A serine on a target helix, within hydrogen-bonding reach of several binder residues, is the most distinctive feature of this site. The target is a helix-turn-helix protein from Solimicrobium silvestre, and its partner is a helical minibinder of 93 residues. All structures here are predictions, and every binding outcome is calculated from them, with nothing measured.

Target sequence: MLSILNIRFMNIQKTISLIKSAGLTQSQIAKFVGCSAPNISDLANGVHGQVRPSSKVVDGLRKLLSEHGLQEILDP

Starting binder: MSLRARIERRSRELFPLGLRYSKRDPRVARAFRRSFAAHAELIQLEGTPEAERAERAVLRAYRELLDALRRIPLSGEDRRRVAENSRRVAELL

Computed backbone of the complex, before any changes:
């Protein structure tokens, strides 16, 4: 119970921005994660606001970050 | 071209160098981690009054990474890339 109070969620838009700063394109991110390039583009631009991405997208982004020595950006 | 865009260009050049050589040298590993922590903070501070301070912090961290890279054996191509990026970062500071 107590651990739930400290859970912070990934900021998807900012995390994708960091991965792009490392030199990956949105198409490369989409291929790695296993989703469409338009889906990554929408997430990168915040087009749908608070629509939550699938667990597949979040898990894929975490794996990509880990392979590149980066840490995800969390919501405050 | 804005300073933020120039910083993004440098990060794309520096990331593969830092990642490649981090396993070979602890000084490079430390500077690499600090560089991309500073970049993550810039992304968080963008659009706030603190963004300009964060941009300069990223550039200083990139200079430290480049300095660490210059002190280790590099391939000829990587040595040229480090030299060019050192000039580019110095111009922005």
């Amino acid at each position: 119970m107590l651990s739930i109070l400290n859970i912070r969620f990934m900021n998807i838009q900012k995390t994708i921005s960091l991965i792009k700063s490392a030199g990956l394109t949105q198409s490369q991110i989409a291929k790695f994660v296993g989703c469409s390039a338009p889906n990554i583009s929408d997430l990168a631009n915040g087009v749908h606001g608070q629509v939550r991405p699938s667990s597949k997208v979040v898990d894929g982004l975490r794996k990509l970050l880990s392979e590149h020595g980066l840490q995800e950006i969390l919501d405050p | 071209m804005s300073l933020r865009a120039r910083i993004e260009r440098r990060s794309r050049e520096l990331f593969p160098l830092g990642l490649r050589y981090s396993k070979r040298d602890p000084r490079v590993a430390r500077a690499f981690r600090r560089s991309f922590a500073a970049h993550a903070e810039l992304i968080q501070l963008e659009g706030t009054p603190e963004a300009e301070r964060a941009e300069r912090a990223v550039l200083r961290a990139y200079r430290e990474l480049l300095d660490a890279l210059r002190r280790i054996p590099l391939s000829g191509e990587d040595r040229r890339r480090v030299a060019e990026n050192s000039r580019r970062v110095a111009e922005l500071l």

That serine is the target's Ser21. It hydrogen-bonds with Glu8, Ser11 and Arg12 on the binder's first helix and His39 on the second. Also on the first helix, Phe15 rests on the target's Ala22 and Leu19 on its His68. From the second, Phe36, Ala40, Ile43 and Gln44 cover a largely hydrophobic target patch around Leu18, Leu70 and Ile73. Substitutions are always in the binder, and each design is compared with the baseline, the best design so far.

What does Ser11Gln + Phe32Met + Ile43Val + Gln44Val do to the starting binder? Predicted binding is much weaker, with no reliable placement on the target. Ser11 had bonded to the target's Ser21 backbone, while Ile43 and Gln44 both touched its Ile73. Shorter valines may leave that patch underfilled, but the substitutions cannot be judged separately.

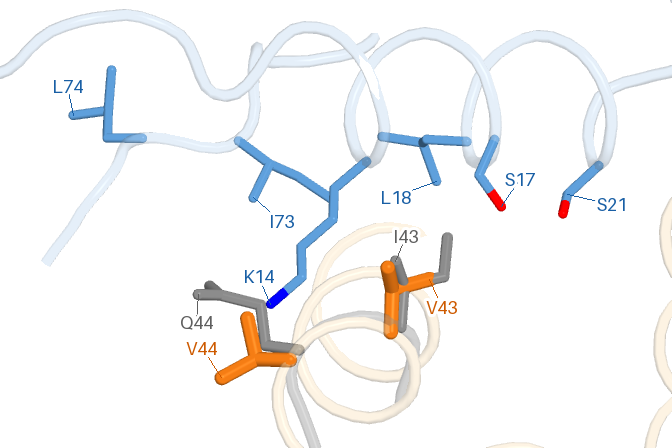
Ile43Val + Gln44Val laid onto the baseline pose near the target's Lys14, Leu18 and Ile73, with old side chains gray, new ones orange and target residues blue. Dashes in these pictures mark polar contacts in a single prediction; some don't hold up in repeat predictions, and the text doesn't count them.

How does Ser11Tyr + Ile43Asp fare? It is predicted to bind far more weakly, and its docking is uncertain. Ile43 had nestled among the target's Lys14, Ser17, Leu18 and Ile73, where burying a charged aspartate would probably be costly. Tyrosine may also be too bulky for Ser11's place beside the target backbone.

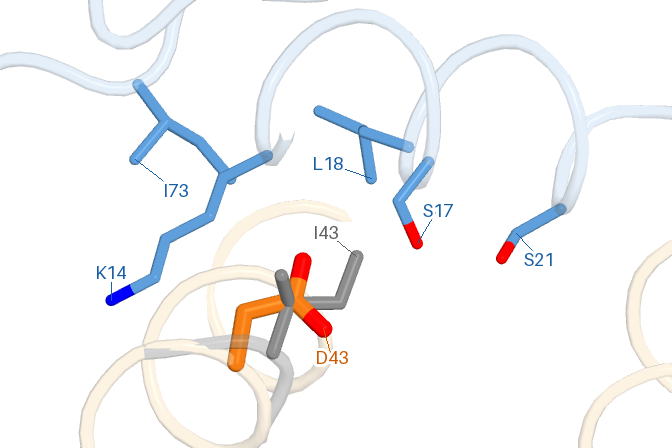
Ile43Asp laid onto the baseline pose, with the target's Lys14, Ser17, Leu18 and Ile73.

What follows from Phe15His + Phe32Ala? Predicted binding weakens sharply, leaving no trustworthy complex. Phe15 had covered the target's Ala22, whereas Phe32, on the second helix, had no steady target contact. Alanine there might deprive the binder of internal packing, though either substitution could be responsible.

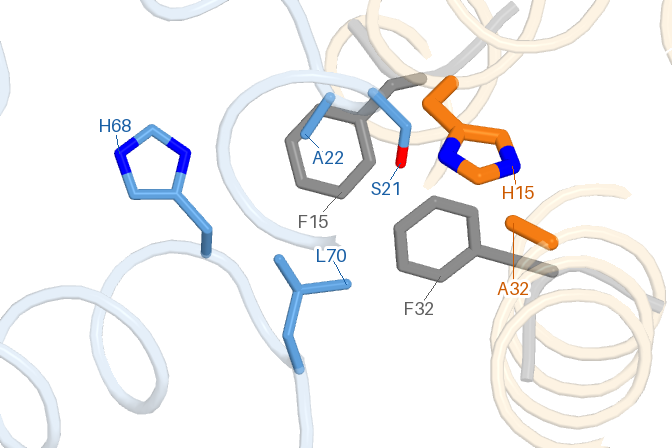
Phe15His + Phe32Ala, with the target's Ser21, Ala22, His68 and Leu70.

What about Phe15Tyr alone? Predicted binding is weaker. The ring stays on the target's Ala22 and now also meets His68, hydrogen-bonding to its backbone and side chain, while the binder's Phe36 gains contact with Ala22. These additions do not explain the decline, and they show that extra hydrogen bonds need not improve a design.

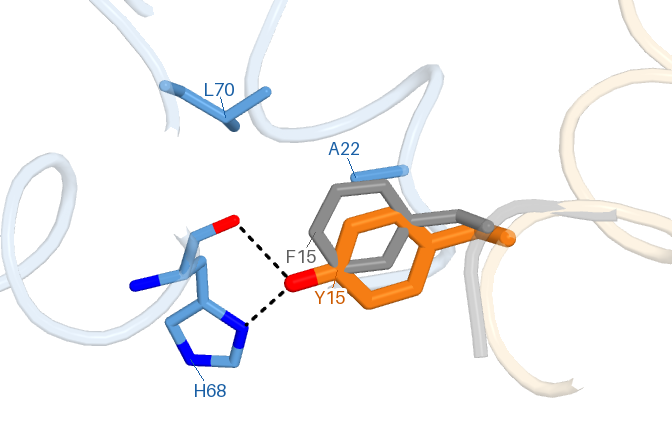
Phe15Tyr beside the target's Ala22, His68 and Leu70.

And if the substitutions are Arg12Thr + Phe15Tyr? Modelled binding becomes much weaker, and no dependable pose emerges. Arg12 had lain against the target's Gly23 and made a backbone-to-backbone hydrogen bond with Ser21. Since the tyrosine alone costs less, threonine probably adds to the damage, perhaps because it is short, branched and less suited to a helix.

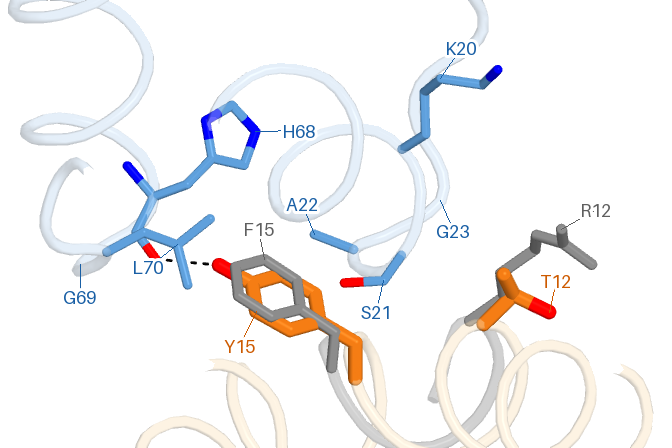
Arg12Thr + Phe15Tyr, with the target's Ser21, Ala22, Gly23 and His68.

What is the effect of Phe15Lys? The prediction is for far weaker binding, without a settled position on the target. A flexible, charged chain replaces the flat ring that covered the target's Ala22, and it is probably a poor match for that small nonpolar surface.

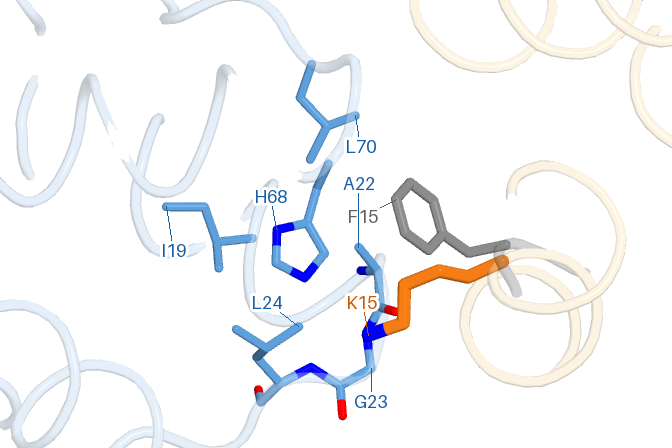
Phe15Lys laid onto the baseline pose near the target's Ala22, His68 and Leu70.

Where does Glu13Gln + Phe15Tyr + Leu19Arg + Ala38Leu lead? Predicted binding is stronger, and this design becomes the baseline. Tyr15 contacts the target's Ala22 and His68 and bonds to the His68 backbone. Arg19 keeps leucine's contact with His68 and reaches the backbone of the target's Glu67 with a hydrogen bond, while the binder's Gln44 gains a backbone bond to Lys14. Positions 13 and 38 have no steady target contact before or after. Arginine's reach is a plausible contributor, but the credit belongs to the set.

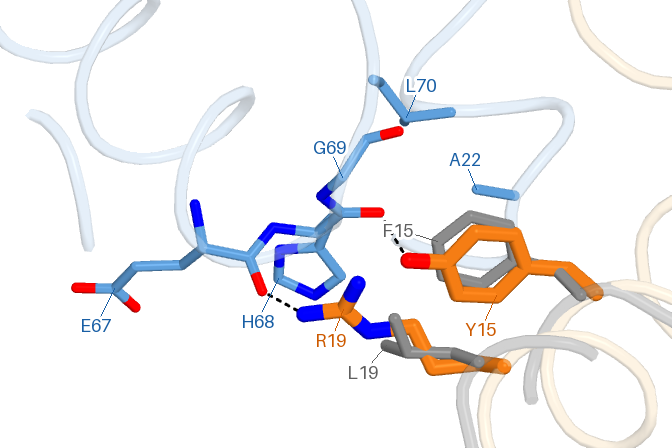
Phe15Tyr + Leu19Arg, with the target's Ala22, Glu67 and His68.

How does this baseline respond to Ile43Met? Binding is predicted to be much weaker, and the complex can no longer be modelled with confidence. Methionine is hydrophobic too, so the space among the target's Lys14, Ser17, Leu18 and Ile73 seems to call for isoleucine's compact, branched shape.

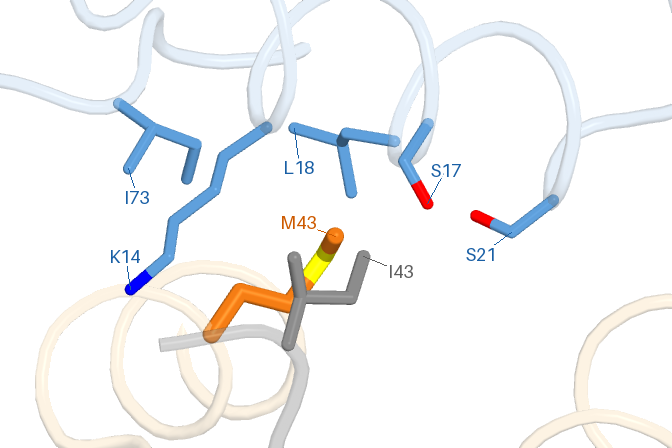
Ile43Met among the target's Lys14, Ser17, Leu18 and Ile73.

What happens with Arg19His? Predicted binding is about the same, so Arg19 stays. The shorter histidine only grazes the target's Glu67 and His68, and the hydrogen bonds from Arg19 to Glu67 and from Gln44 to Lys14 both disappear. Neither bond appears essential, which cautions against crediting them for the earlier gain.

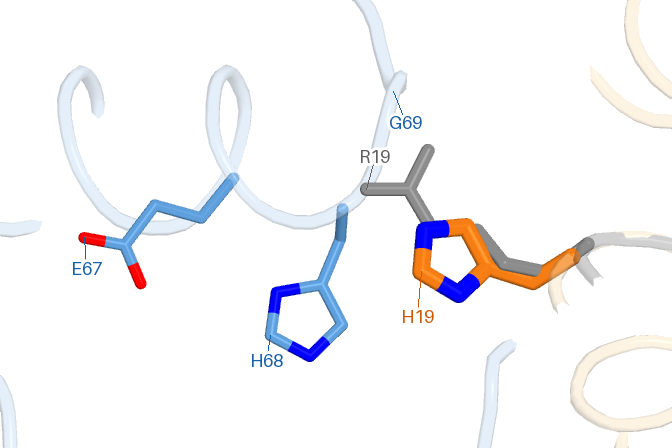
Arg19His near the target's Glu67 and His68.

What comes of Tyr15Ile + Phe36Arg + His39Ala + Ala40Gly? Far weaker binding is predicted, with no credible docking. The set removes the rings facing the target's Ala22 and Leu70, the His39 bond to Ser21, and the methyl group against Leu18 and Ile73. Any of these losses could matter, and glycine may also loosen the helix.

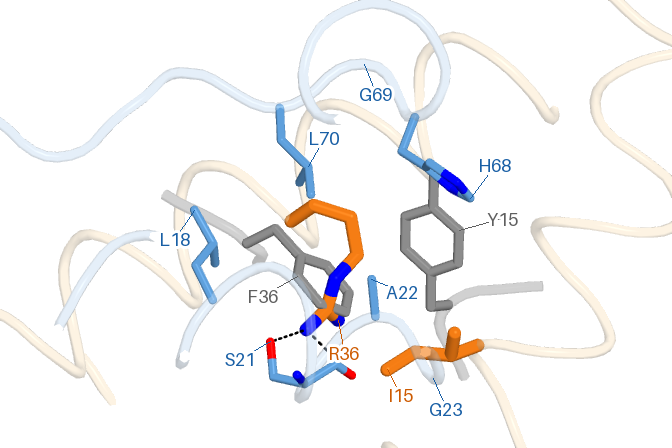
Tyr15Ile + Phe36Arg, with the target's Leu18, Ala22, His68 and Leu70.

What does Phe32Leu do? It strengthens predicted binding and is carried forward. Neither side chain touches the target steadily, but the binder's Phe36 now meets the target's Ser21, and the Gln44 bond to Lys14 is lost. The benefit is probably indirect, with leucine letting the nearby Phe36 settle differently.

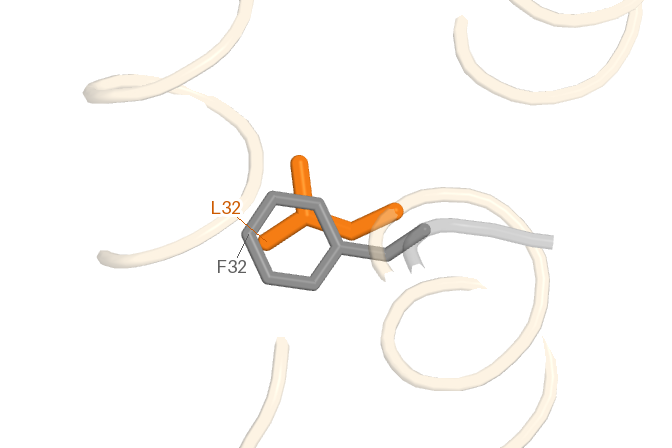
Phe32Leu, with no target residue close enough to be drawn.

How does Tyr15His + Ala57Val compare? Predicted binding is stronger, and both substitutions join the baseline. Histidine retains tyrosine's contact with the target's Ala22 and its bond to the His68 backbone, and it rests on His68 where tyrosine had most recently touched Leu70. A smaller polar ring may fit better here, although position 57, on the third helix and without steady target contact, could also contribute. His15 was thus not necessarily the problem in its earlier pairing with Ala32.

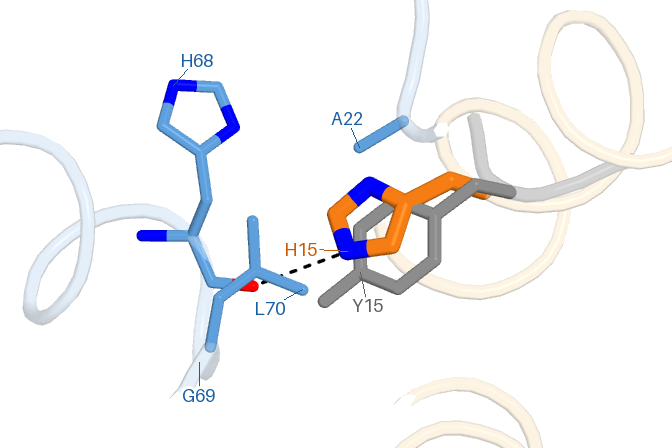
Tyr15His beside the target's Ala22, His68 and Leu70.

What is the result of Glu8Asp + Pro16Glu + Phe36Tyr + His39Met? Predicted binding turns much weaker. Asp8 and Met39 lose their predecessors' hydrogen bonds to the target's Ser21, though methionine lies against Ser21 and Leu18. Tyr36 keeps Ala22 and Leu70 but leaves Ser21, and Glu16 lacks proline's faint contact with Ala22. The binder's His15 and Arg19 switch their bonds from the backbone of His68 and Glu67 to that of Ser21 and Ala22, suggesting that the first helix has shifted.

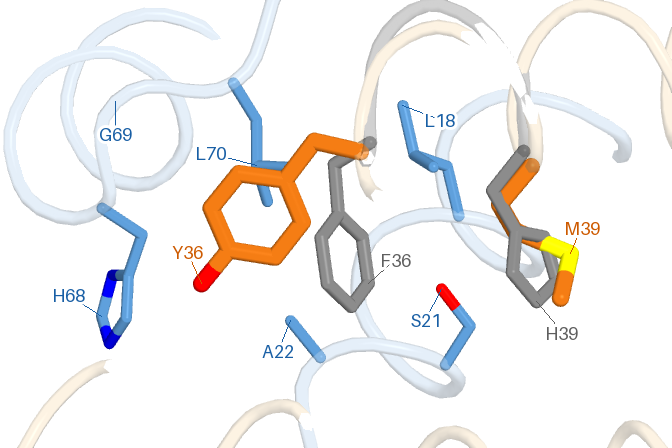
Phe36Tyr + His39Met, with the target's Leu18, Ser21, Ala22 and Leu70.

What about His15Glu + Arg19Lys? The design is expected to bind far more weakly, and its placement is unreliable. The old residues both lay against the target's His68 and bonded to the backbone there or at Glu67. Since position 19 tolerated histidine and position 15 fared badly with lysine, a charged, ringless Glu15 is the likelier cause.

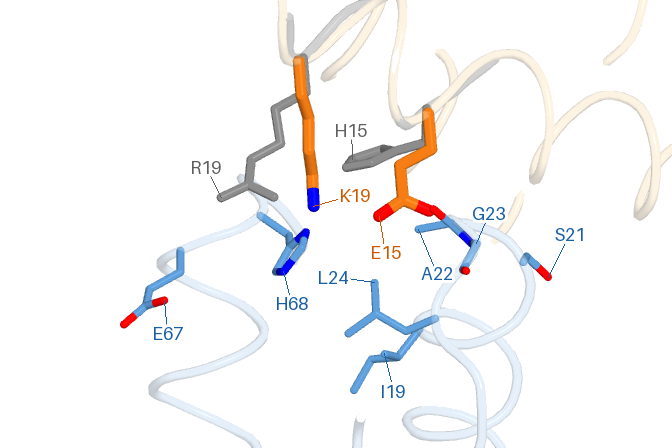
His15Glu + Arg19Lys laid onto the baseline pose near the target's Ala22, Glu67 and His68.

How do His15Tyr + Phe36Leu perform together? They make predicted binding much weaker. Tyr15 sits on the target's Ser21 and Ala22, giving up His68 and its backbone bond. Leu36 keeps only Leu70, losing Ser21 and Ala22, and the binder's Ser11 and Ala40 stop resting against Ser21 and Ile73, respectively. Both helices seem to fit less closely.

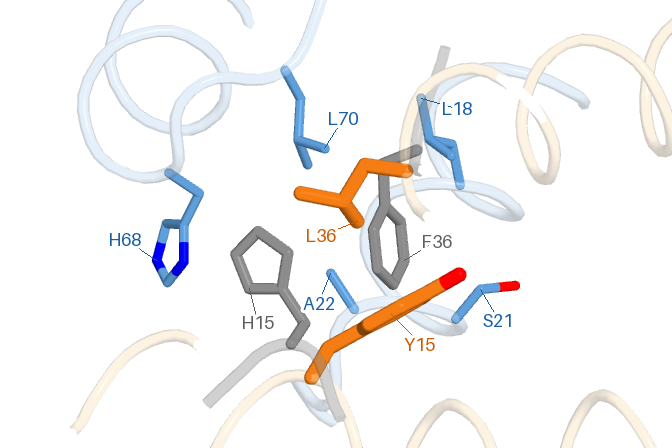
His15Tyr + Phe36Leu, with the target's Ser21, Ala22, His68 and Leu70.

What does His15Phe do by itself? Binding is weaker in the prediction. Phenylalanine lies on the target's Ser21 and Ala22 but cannot make histidine's side-chain hydrogen bond to the His68 backbone, and the binder's Phe36 loses Ser21 and Ala22. Histidine itself therefore helps in this setting, perhaps through small size combined with polarity, since tyrosine could make that bond too.

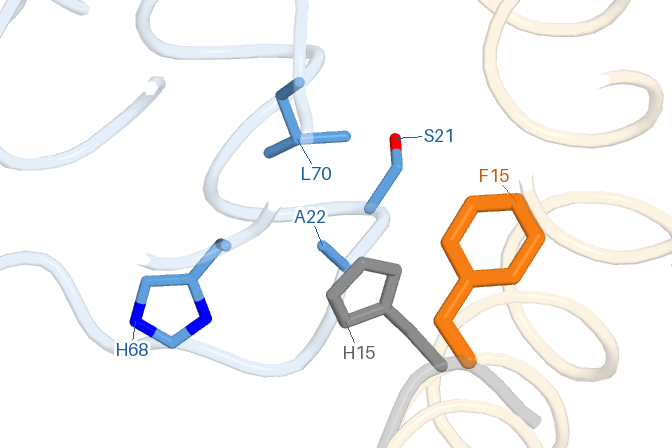
His15Phe beside the target's Ser21, Ala22 and His68.

What follows from Phe36Ile? Predicted binding is far weaker. Phenylalanine had spanned the target's Ser21, Ala22 and Leu70, while isoleucine merely brushes Leu70. The binder's Ser11 and His15 also lose their bonds to the target backbone, so the broad ring may help position the first helix.

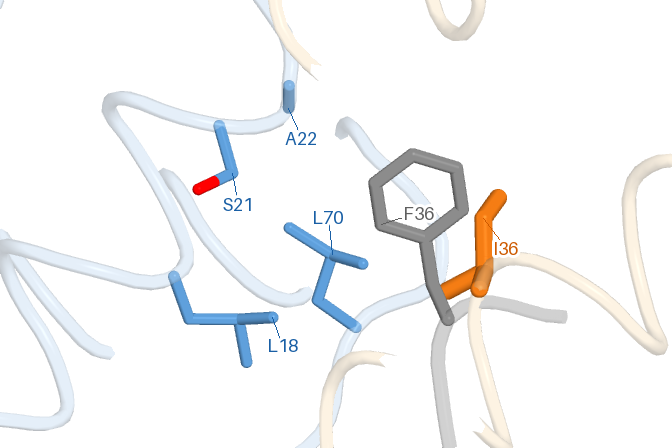
Phe36Ile, with the target's Ser21, Ala22 and Leu70.

Where does Arg4Tyr + Glu8Asp + His15Phe + Tyr62Lys leave the binder? Its predicted binding is weaker. Asp8 touches the target's Ser21 without glutamate's hydrogen bond, and the binder's His39 loses its bond there too. Phe15 contacts Ala22, His68 and Leu70 but lacks the backbone bond, while positions 4 and 62 remain without steady target contact. His15Phe alone gives a similar decline, so the cost of the other substitutions is unclear.

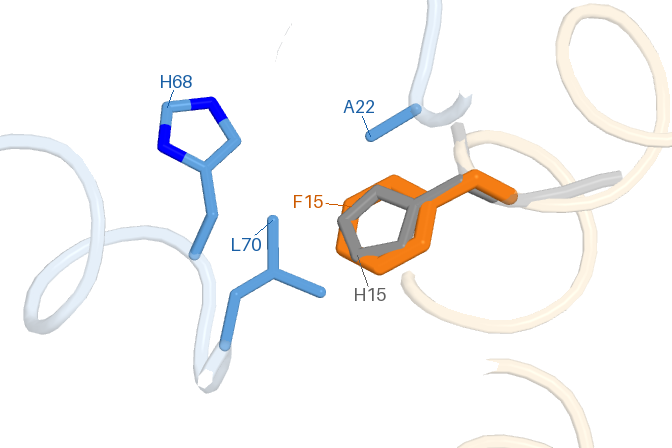
His15Phe, with the target's Ala22, His68 and Leu70.

What happens with Phe36Leu alone? Much weaker binding is predicted. Leucine reaches the target's Ala22 and Leu70 but not Ser21, and the binder's Glu8 and Arg12 lose their bonds to that serine. New contacts, from His15 to the Ser21 backbone and from Pro16 to Ala22 and Gly23, do not compensate. As with isoleucine, a smaller hydrophobic side chain seems unable to keep the first helix in place.

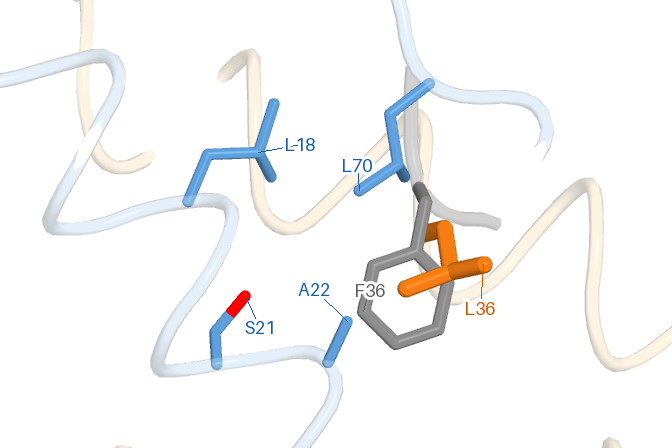
Phe36Leu, with the target's Leu18, Ser21, Ala22 and Leu70.

The best design overall is the baseline reached with Tyr15His + Ala57Val. Relative to the start it carries Glu13Gln + Phe15His + Leu19Arg + Phe32Leu + Ala38Leu + Ala57Val, and it has much stronger predicted binding and a confidently modelled interface.

Final binder: MSLRARIERRSRQLHPLGRRYSKRDPRVARALRRSFALHAELIQLEGTPEAERAERVVLRAYRELLDALRRIPLSGEDRRRVAENSRRVAELL

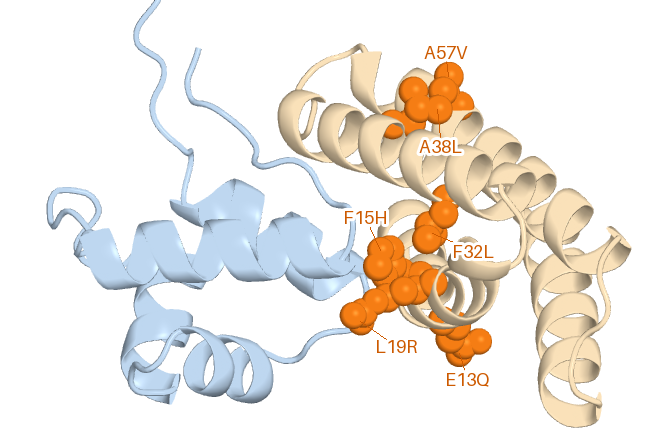
The whole final complex, with the target pale blue, the binder pale orange and the side chains that differ from the start as orange spheres.

For this target, the predictions favor a binder that surrounds Ser21 with hydrogen bonds and covers the hydrophobic surface beside it. The binder's Glu8, Ser11, Arg12 and His39 supply those bonds and are best kept, although none was changed alone. Phe36 provides a broad ring across the target's Ser21, Ala22 and Leu70, and Ile43 a branched side chain against Leu18 and Ile73, with Ala40 and Gln44 alongside. Position 15 does best in the final setting with histidine, a small polar ring that rests on the target's Ala22 and bonds to the His68 backbone. Position 19 accepts arginine or histidine, and leucine is preferred to phenylalanine at 32 despite making no steady target contact. The predictions argue against charged side chains at 15, leucine or isoleucine at 36, and methionine at 43, as well as combinations that strip the hydrogen bonds from the target's Ser21.